The starting design is an 87-residue minibinder of three helices, set against the glucose-specific EIICBA component of a Peptostreptococcaceae phosphotransferase system (the sequence shown may be one domain of it). All structures and binding effects here are computed rather than measured, and may be mistaken.

Target: MSFFKNLFKGNKEQEVKKEQIVPLTNGELVNISQVPDEVFSSKMMGDGFAMKTTDGMIVSPVEGTIVTVFPTKHAVTINSVDGREVLIHLGVDTVNLKGEGFEIFVEENQKVNVGDKLVKMDVEFIEKNAKSSMPIVVFTNLSEGESVKLVEGTAKAGELNKIEIVK

Starting design: NKIFEKIAEALDEYLEKIEKAKEVVSDKDLNSDISLSDLAEHVYVLKLIVLSGNEDVKKAIKLFEKLIKLTERVLKKAEEVLKKKNQ

The two are predicted to dock like this:
Amino acid sequence: MSFFKNLFKGNKEQEVKKEQIVPLTNGELVNISQVPDEVFSSKMMGDGFAMKTTDGMIVSPVEGTIVTVFPTKHAVTINSVDGREVLIHLGVDTVNLKGEGFEIFVEENQKVNVGDKLVKMDVEFIEKNAKSSMPIVVFTNLSEGESVKLVEGTAKAGELNKIEIVK
Amino acid sequence: NKIFEKIAEALDEYLEKIEKAKEVVSDKDLNSDISLSDLAEHVYVLKLIVLSGNEDVKKAIKLFEKLIKLTERVLKKAEEVLKKKNQ
Repeated sequence: MSFFKNLFKGNKEQEVKKEQIVPLTNGELVNISQVPDEVFSSKMMGDGFAMKTTDGMIVSPVEGTIVTVFPTKHAVTINSVDGREVLIHLGVDTVNLKGEGFEIFVEENQKVNVGDKLVKMDVEFIEKNAKSSMPIVVFTNLSEGESVKLVEGTAKAGELNKIEIVK
Repeated sequence: NKIFEKIAEALDEYLEKIEKAKEVVSDKDLNSDISLSDLAEHVYVLKLIVLSGNEDVKKAIKLFEKLIKLTERVLKKAEEVLKKKNQ
């Protein structure tokens, strides 16, 4: 009996690492309101953030499990270890590219760590053939009063202390 | 669950309406903050979220109502564009 209680106490002492959210690409962190799509920019599906990507390499912003890889490879969903439902949507009007310009590195039910490669975007192609190449991250199950706070500006993929869910 | 199935069926009906509108109204002529293609994708994304079972029923209904309100507004714009072209 006491062994299991001590084990759970140790796990609770490490909880500070559970809510790690990082920039998903190299580029510029921007407020989700700058996305040229009303559904994302009005936070209809939840609060989040966006980026302007310099190299199109998209990594996981959270630790979790891949739930859905969209057939057109422009979006994936993740359930994080912290219980966050995360939608990663790559660009605007990119569903019409029908998978062109996207290279997927993950599959459904795959476990991912912060910074694991998810998708490579052909940024030049996407900018020419869609409305935007901006990566967008949405948290679809935020509790009442929760919001996303971020340090806008230049950021590297995986950089700490740039993004936080606050209440 | 029957509520999630009903939401998915309604979303399929709206997807069909959006696809029909795309056949006769270009995104250029629509002059909307959201294209018919993006709208169709948002409706499809909601369907996936609902069918995944990761959302509770109250949140799913609330999101459905907001997205359908937007969808009906954009489809109204598409209808207005068609009427203008018929003049």

The binder's second helix supplies most of the interface. Its Glu41 hydrogen-bonds to target His74 and His89, its His42 bonds to target Asp37, and its Val45 rests on a hydrophobic patch of target Met45, Phe70 and Leu87. The third helix gathers around target Met44 and forms a salt bridge from binder Arg73 to target Glu38. Each candidate is built on the best design so far, called the baseline, and compared with it.

The first candidate changes binder Leu63 to Asn, replacing a third-helix side chain that lies against target Met44 and Met45. It is predicted to bind far better. The asparagine stays against target Met44 and adds a hydrogen bond to its backbone, while binder Tyr44 leaves target Phe70. Satisfying a backbone group in this loop is probably worth more than the lost hydrophobic contact. Asn63 becomes part of the baseline.

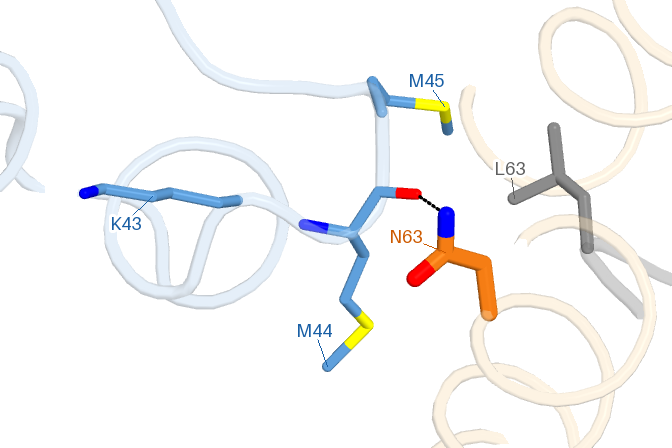
Leu63 to Asn, with the old side chain in gray, the new one in orange, and target Lys43, Met44 and Met45 in blue. These views use one predicted model apiece and draw its polar contacts as dashes; the text follows the consensus of the predictions, so the two can differ.

Binder Ser52, on the second helix, hydrogen-bonds to target Glu85. With Ser52 to Lys, the design ranks far lower. The lysine forms no salt bridge with that glutamate and only grazes target Val67, Thr68 and Glu108, and the binder shifts. It may simply be too long to use a partner that serine reaches at close range.

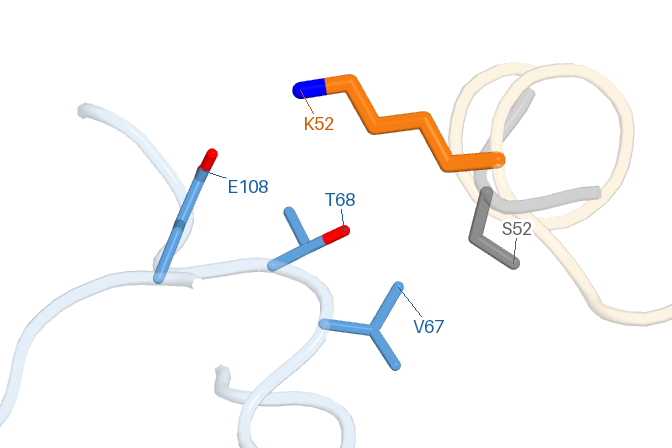
Ser52 to Lys near target Val67, Thr68 and Glu108, with the old binder laid onto the new pose.

Glu41 to Lys reverses the charge of the binder residue that bonds to target His74 and His89 and touches target Val95. This candidate comes out far behind in the prediction, and the binder cannot be placed reliably. A carboxylate can accept hydrogen bonds from both histidines, a role that lysine presumably cannot fill.

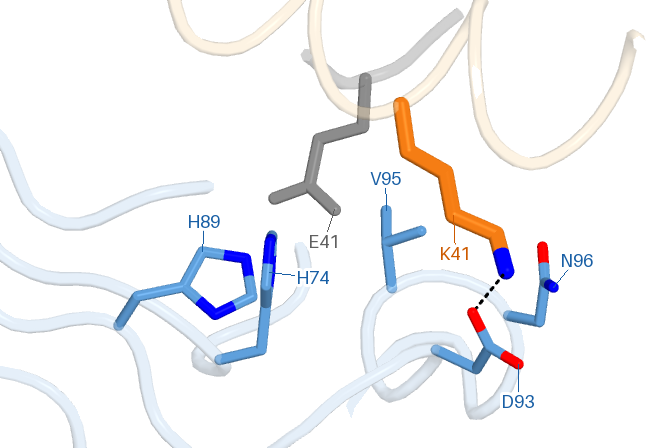
Glu41 to Lys, with target His74, His89, Asp93, Val95 and Asn96.

The next candidate pairs Glu41 to Asp with Ser52 to Met, altering the binder's partners for both the target histidines and target Glu85. The modelled interaction gets much weaker. Aspartate keeps both histidine bonds, whereas methionine touches Glu85 without bonding to it, and binder His42 and Ile49 lose target Met45. Either the shorter acid or the missing hydroxyl could be responsible.

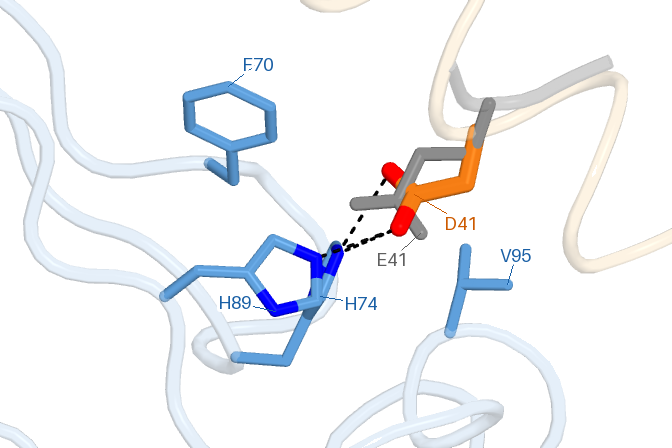
Glu41 to Asp among target Phe70, His74, His89 and Val95.

Val43 to Ile adds one carbon to a second-helix residue that has no lasting contact with the target. The design is predicted to bind far worse. Isoleucine makes no lasting contact either, yet binder Val45 loses target Met45 and binder Ser52 loses its bond to target Glu85. The extra bulk may disturb the binder's own packing, though the contacts do not establish a cause.

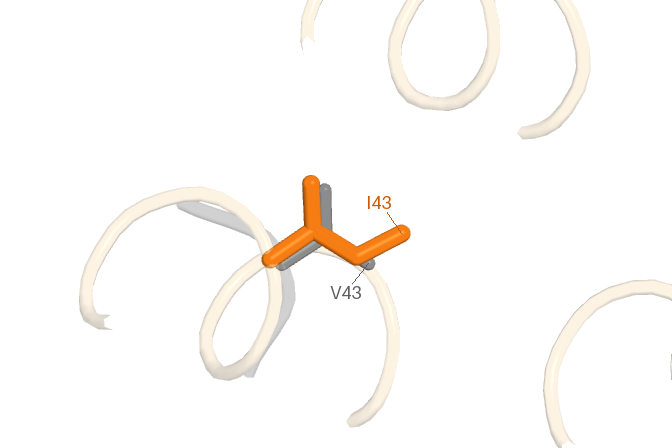
Val43 to Ile, with no target residue near enough to be drawn.

In the loop after the second helix, binder Glu55 brushes target Thr140 and Asn141. Changing Glu55 to Ser leaves the ranking about where it was. Serine still skims Thr140, and although a few contacts drop away elsewhere, the glutamate seems to contribute little. The baseline keeps Glu55.

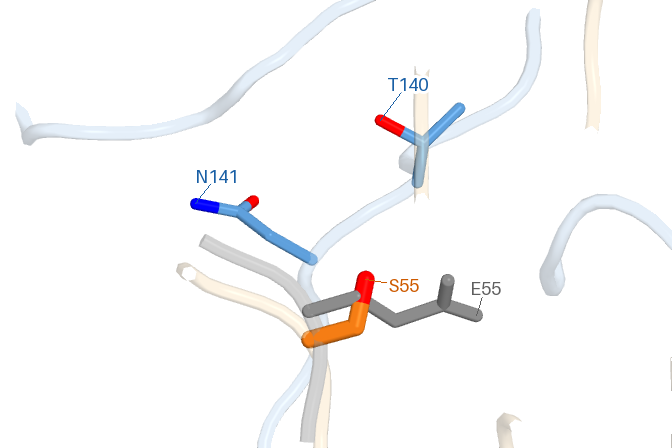
Glu55 to Ser beside target Thr140 and Asn141.

Val45 to Trp puts a large ring system where the baseline's valine sits on target Met45 and Phe70. The candidate ranks lower. Tryptophan keeps those partners and also reaches target Ala75, Thr77 and Leu87, but binder Glu41 loses touch with target Val95. The ring plausibly crowds the site, so covering more surface brings no net gain.

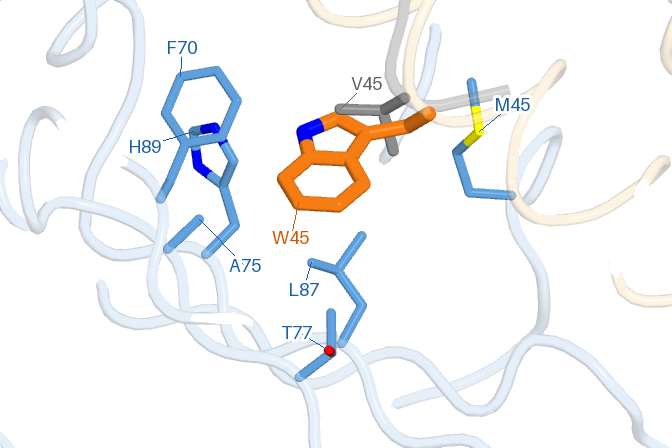
Val45 to Trp, with target Met45, Phe70, Ala75, Thr77, Leu87 and His89.

One position along, Leu46 to Val shortens a binder side chain that leans on target Met45. This is predicted to destabilize the complex greatly. Valine still touches the methionine, but binder Ile49 no longer does, and the bond from binder Ser52 to target Glu85 disappears. Valine branches close to the backbone and suits helices less well than leucine, which may alter how this stretch sits.

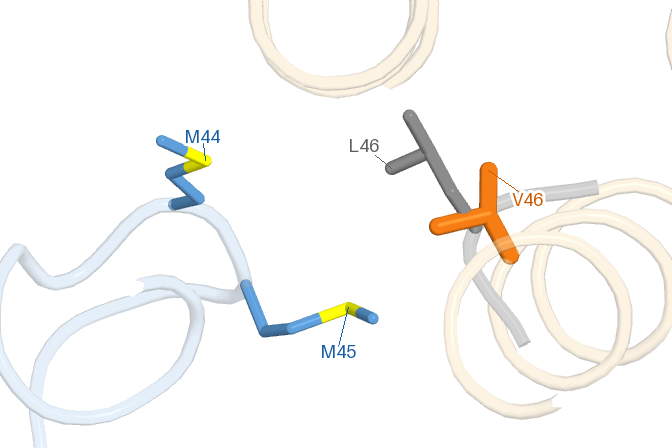
Leu46 to Val next to target Met44 and Met45.

Ser52 to Met now appears alone, removing the binder hydroxyl that bonds to target Glu85. It falls far behind in the prediction. Methionine lies against target Val67, Thr77 and Glu85, the binder moves, and its Glu41 loses packing against target His74. As with lysine, a long side chain seems a poor replacement for a short hydrogen bond. This substitution could account for the earlier pair's result, so the effect of Asp41 remains unknown.

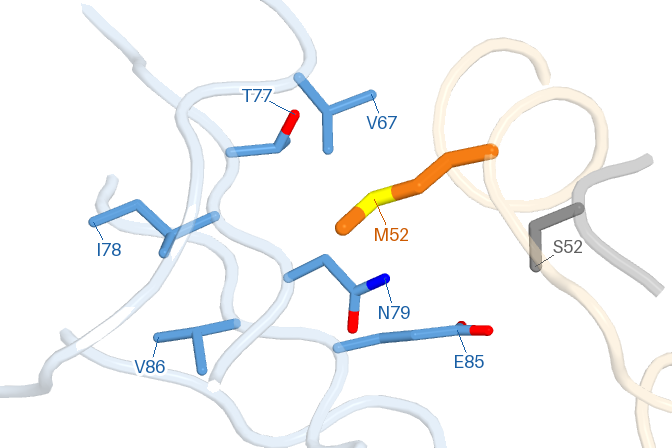
Ser52 to Met, with target residues including Val67, Thr77 and Glu85.

Another candidate combines Leu46 to Phe with Leu70 to Lys. Binder Leu46 rests on target Met45, while binder Leu70, on the third helix, only skirts target Glu38, Val39 and Met44. Predicted binding is essentially unchanged. Phenylalanine keeps the methionine contact, and lysine forms a salt bridge with target Glu38, although binder Asp33 also comes near that acid. The substitutions may each be neutral or may offset one another, and neither is carried forward.

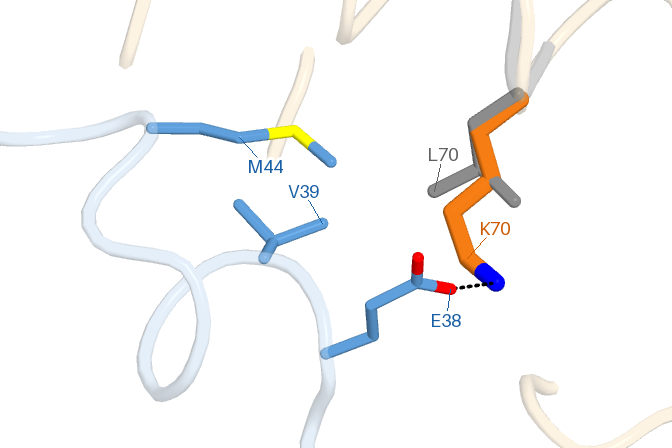
Leu70 to Lys, with target Glu38, Val39 and Met44.

Asn54 to Gln and Glu55 to Tyr change adjacent binder loop residues, the former hydrogen-bonded to target Glu85 and the latter lightly touching target Thr140 and Asn141. Together they rank far lower. Glutamine gives up Glu85 for target Val67, while tyrosine settles against target Glu85 and Thr140 and bonds to the threonine's backbone. The whole binder shifts. Losing the asparagine's bond is a plausible cause, but so is the bulk of the tyrosine.

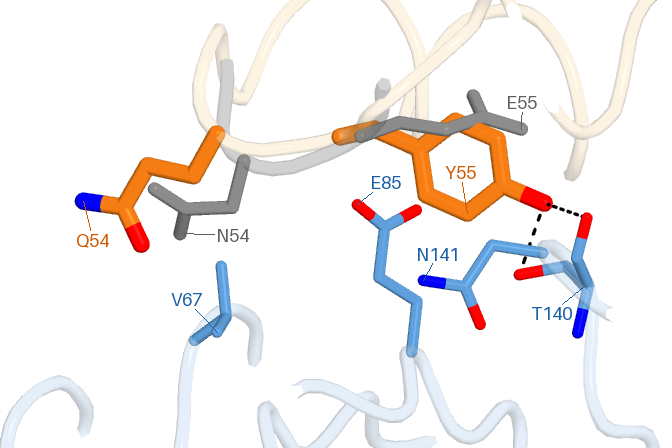
Asn54 to Gln and Glu55 to Tyr near target Val67, Glu85, Thr140 and Asn141, with the old binder laid onto the new pose.

Val45 to Tyr brings a ring with a hydroxyl to the binder position over target Met45 and Phe70. The modelled interaction gets weaker. Tyrosine contacts target Phe40, Phe70 and Leu87 and hydrogen-bonds to target His89, while binder Glu41 loses its own bond to that histidine. Both aromatic replacements thus appear to win contacts at the expense of Glu41.

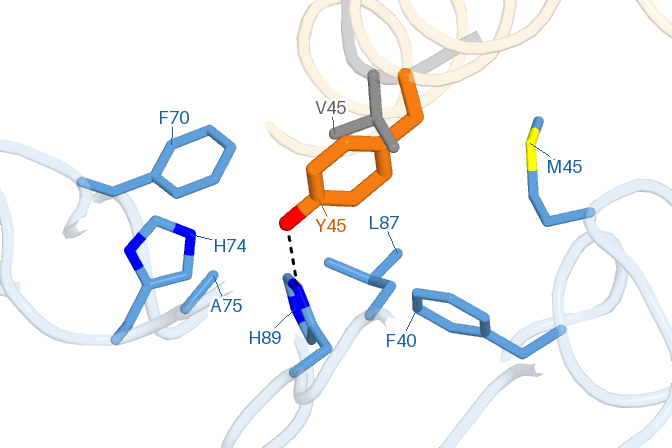
Val45 to Tyr, with target residues including Phe40, Phe70, Leu87 and His89.

Binder Tyr44 touches target Phe70 in the starting design but has no consistent partner in the baseline. Trimming Tyr44 to Ala gives a candidate that ranks about level. Alanine has no consistent partner either, which suggests that the ring is dispensable in this setting. The baseline is unchanged.

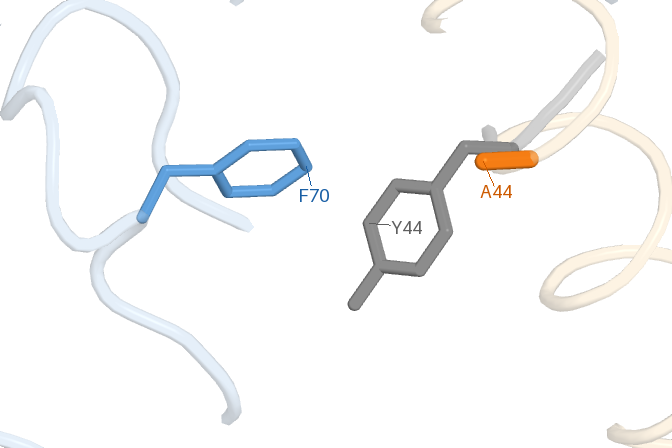
Tyr44 to Ala, shown with target Phe70.

His42 to Leu replaces a binder residue that hydrogen-bonds to target Asp37 and nestles against target Val39, Phe40 and Met45. The design is predicted to bind far worse, and no dependable arrangement of the complex emerges. Leucine offers hydrophobic surface, but this site probably also needs histidine's flat shape or its ability to bond to the aspartate.

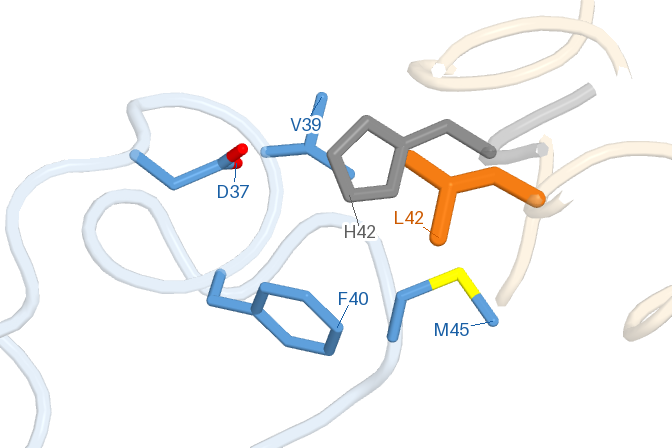
His42 to Leu among target Asp37, Val39, Phe40 and Met45.

Asp38 to Arg and Lys66 to Arg come together in the next candidate. Binder Asp38, on the second helix, sits near the like charges of target Asp37 and Asp93, and binder Lys66, on the third, lies along target Met44. The pair comes out ahead in the prediction. Arg38 forms salt bridges with both aspartates and touches target Val92, though it is also near the positive target Lys131. Arg66 keeps the methionine contact and bonds to the side chain and backbone of target Ser42. Turning repulsion into attraction and adding hydrogen bonds could both help, and their shares cannot be separated. Both arginines join the baseline.

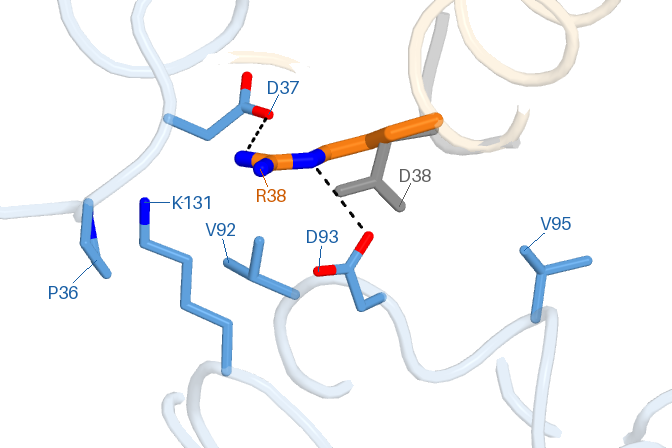
Asp38 to Arg, with target residues including Asp37, Val92, Asp93 and Lys131.

On this baseline, Ala10 to Glu changes a first-helix residue with no regular target contact, and Val45 to Ile slightly enlarges the binder residue on target Met45 and Phe70. The modelled interaction holds steady. Glutamate stays out of the interface and isoleucine keeps the valine's partners, so a compact aliphatic side chain seems to fit where rings do less well. Neither substitution is kept.

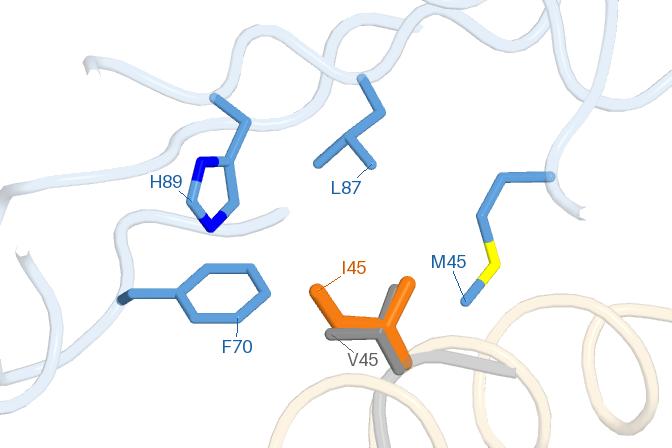
Val45 to Ile, with target Met45, Phe70, Leu87 and His89.

Binder Lys59, on the third helix, hydrogen-bonds to the backbone of target Leu142 and Ser143. Changing Lys59 to Ile is predicted to destabilize the complex severely. Isoleucine touches the same residues without bonding, and binder Asn63 loses its bond to target Met44. Since the Leu142 bond also vanishes in some candidates that rank level, the cost may lie in losing both of the lysine's bonds or in unsettling the rest of the helix.

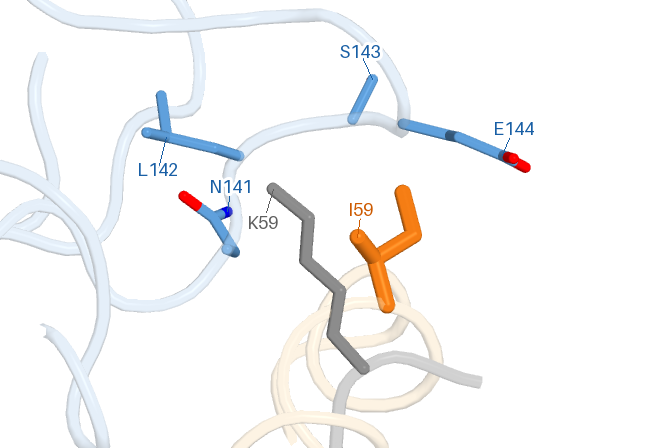
Lys59 to Ile near target Asn141, Leu142, Ser143 and Glu144, with the old binder laid onto the new pose.

Glu41 to Met swaps the binder's partner for target His74 and His89 for an uncharged side chain of similar length. It ranks far lower, and the binder's position on the target becomes uncertain. Taken with the lysine result, this suggests that the histidines need the carboxylate and that filling the space is not enough.

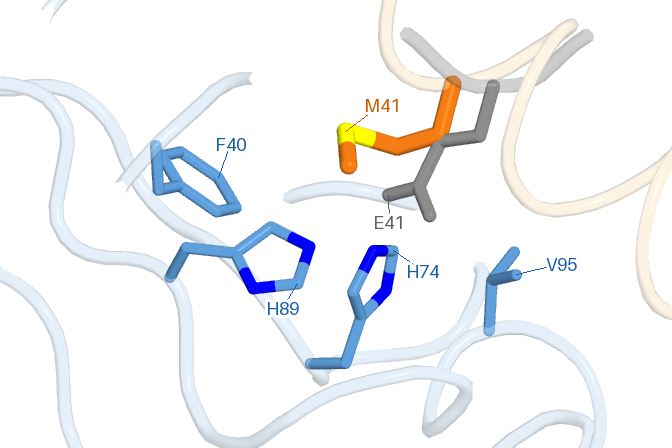
Glu41 to Met, with target Phe40, His74, His89 and Val95.

The best design of the series carries Leu63 to Asn, Asp38 to Arg and Lys66 to Arg. It is predicted to bind far better than the starting design, and its interface is modelled with confidence.

Final design: NKIFEKIAEALDEYLEKIEKAKEVVSDKDLNSDISLSRLAEHVYVLKLIVLSGNEDVKKAIKNFERLIKLTERVLKKAEEVLKKKNQ

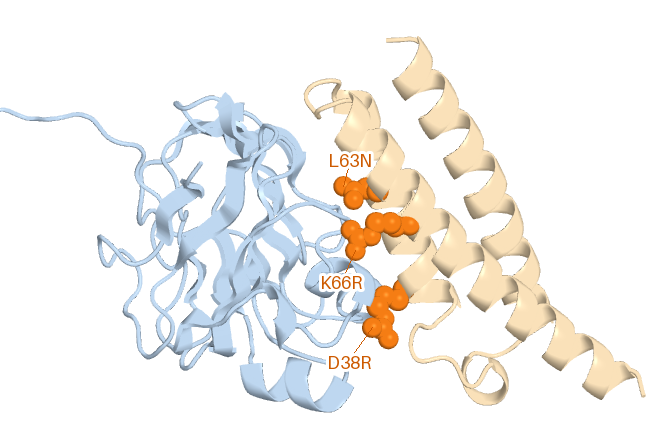
The whole final complex, with the target in pale blue, the binder in pale orange, and the side chains that differ from the start as orange spheres.

Against this target, the predictions favor a compact hydrophobic center surrounded by well-placed polar groups. On the binder's second helix, they favor glutamate at 41 for target His74 and His89, and histidine at 42 for target Asp37 and its hydrophobic neighbors. Binder position 45 suits valine or isoleucine over target Met45 and Phe70, with binder Leu46 and Ile49 also covering that methionine. Short polar side chains, binder Ser52 and Asn54, serve target Glu85.

On the third helix, the predictions favor hydrogen-bond donors that reach the backbone of target loops: binder Lys59 for target Leu142 and Ser143, and binder Asn63 for target Met44, the one gain traceable to a single substitution. Arginines at binder positions 38 and 66 are favored as a pair, the former facing target Asp37 and Asp93 and the latter target Ser42. Binder positions 44 and 55 tolerate smaller residues.

The predictions disfavor removing the acid at binder position 41, long side chains at 52, aromatic rings at 45, and hydrophobic replacements at 42 or 59. Even the conservative Val43 to Ile and Leu46 to Val are costly in the models, and added surface contact does not make up for disturbing the hydrogen bonds that appear to position the binder.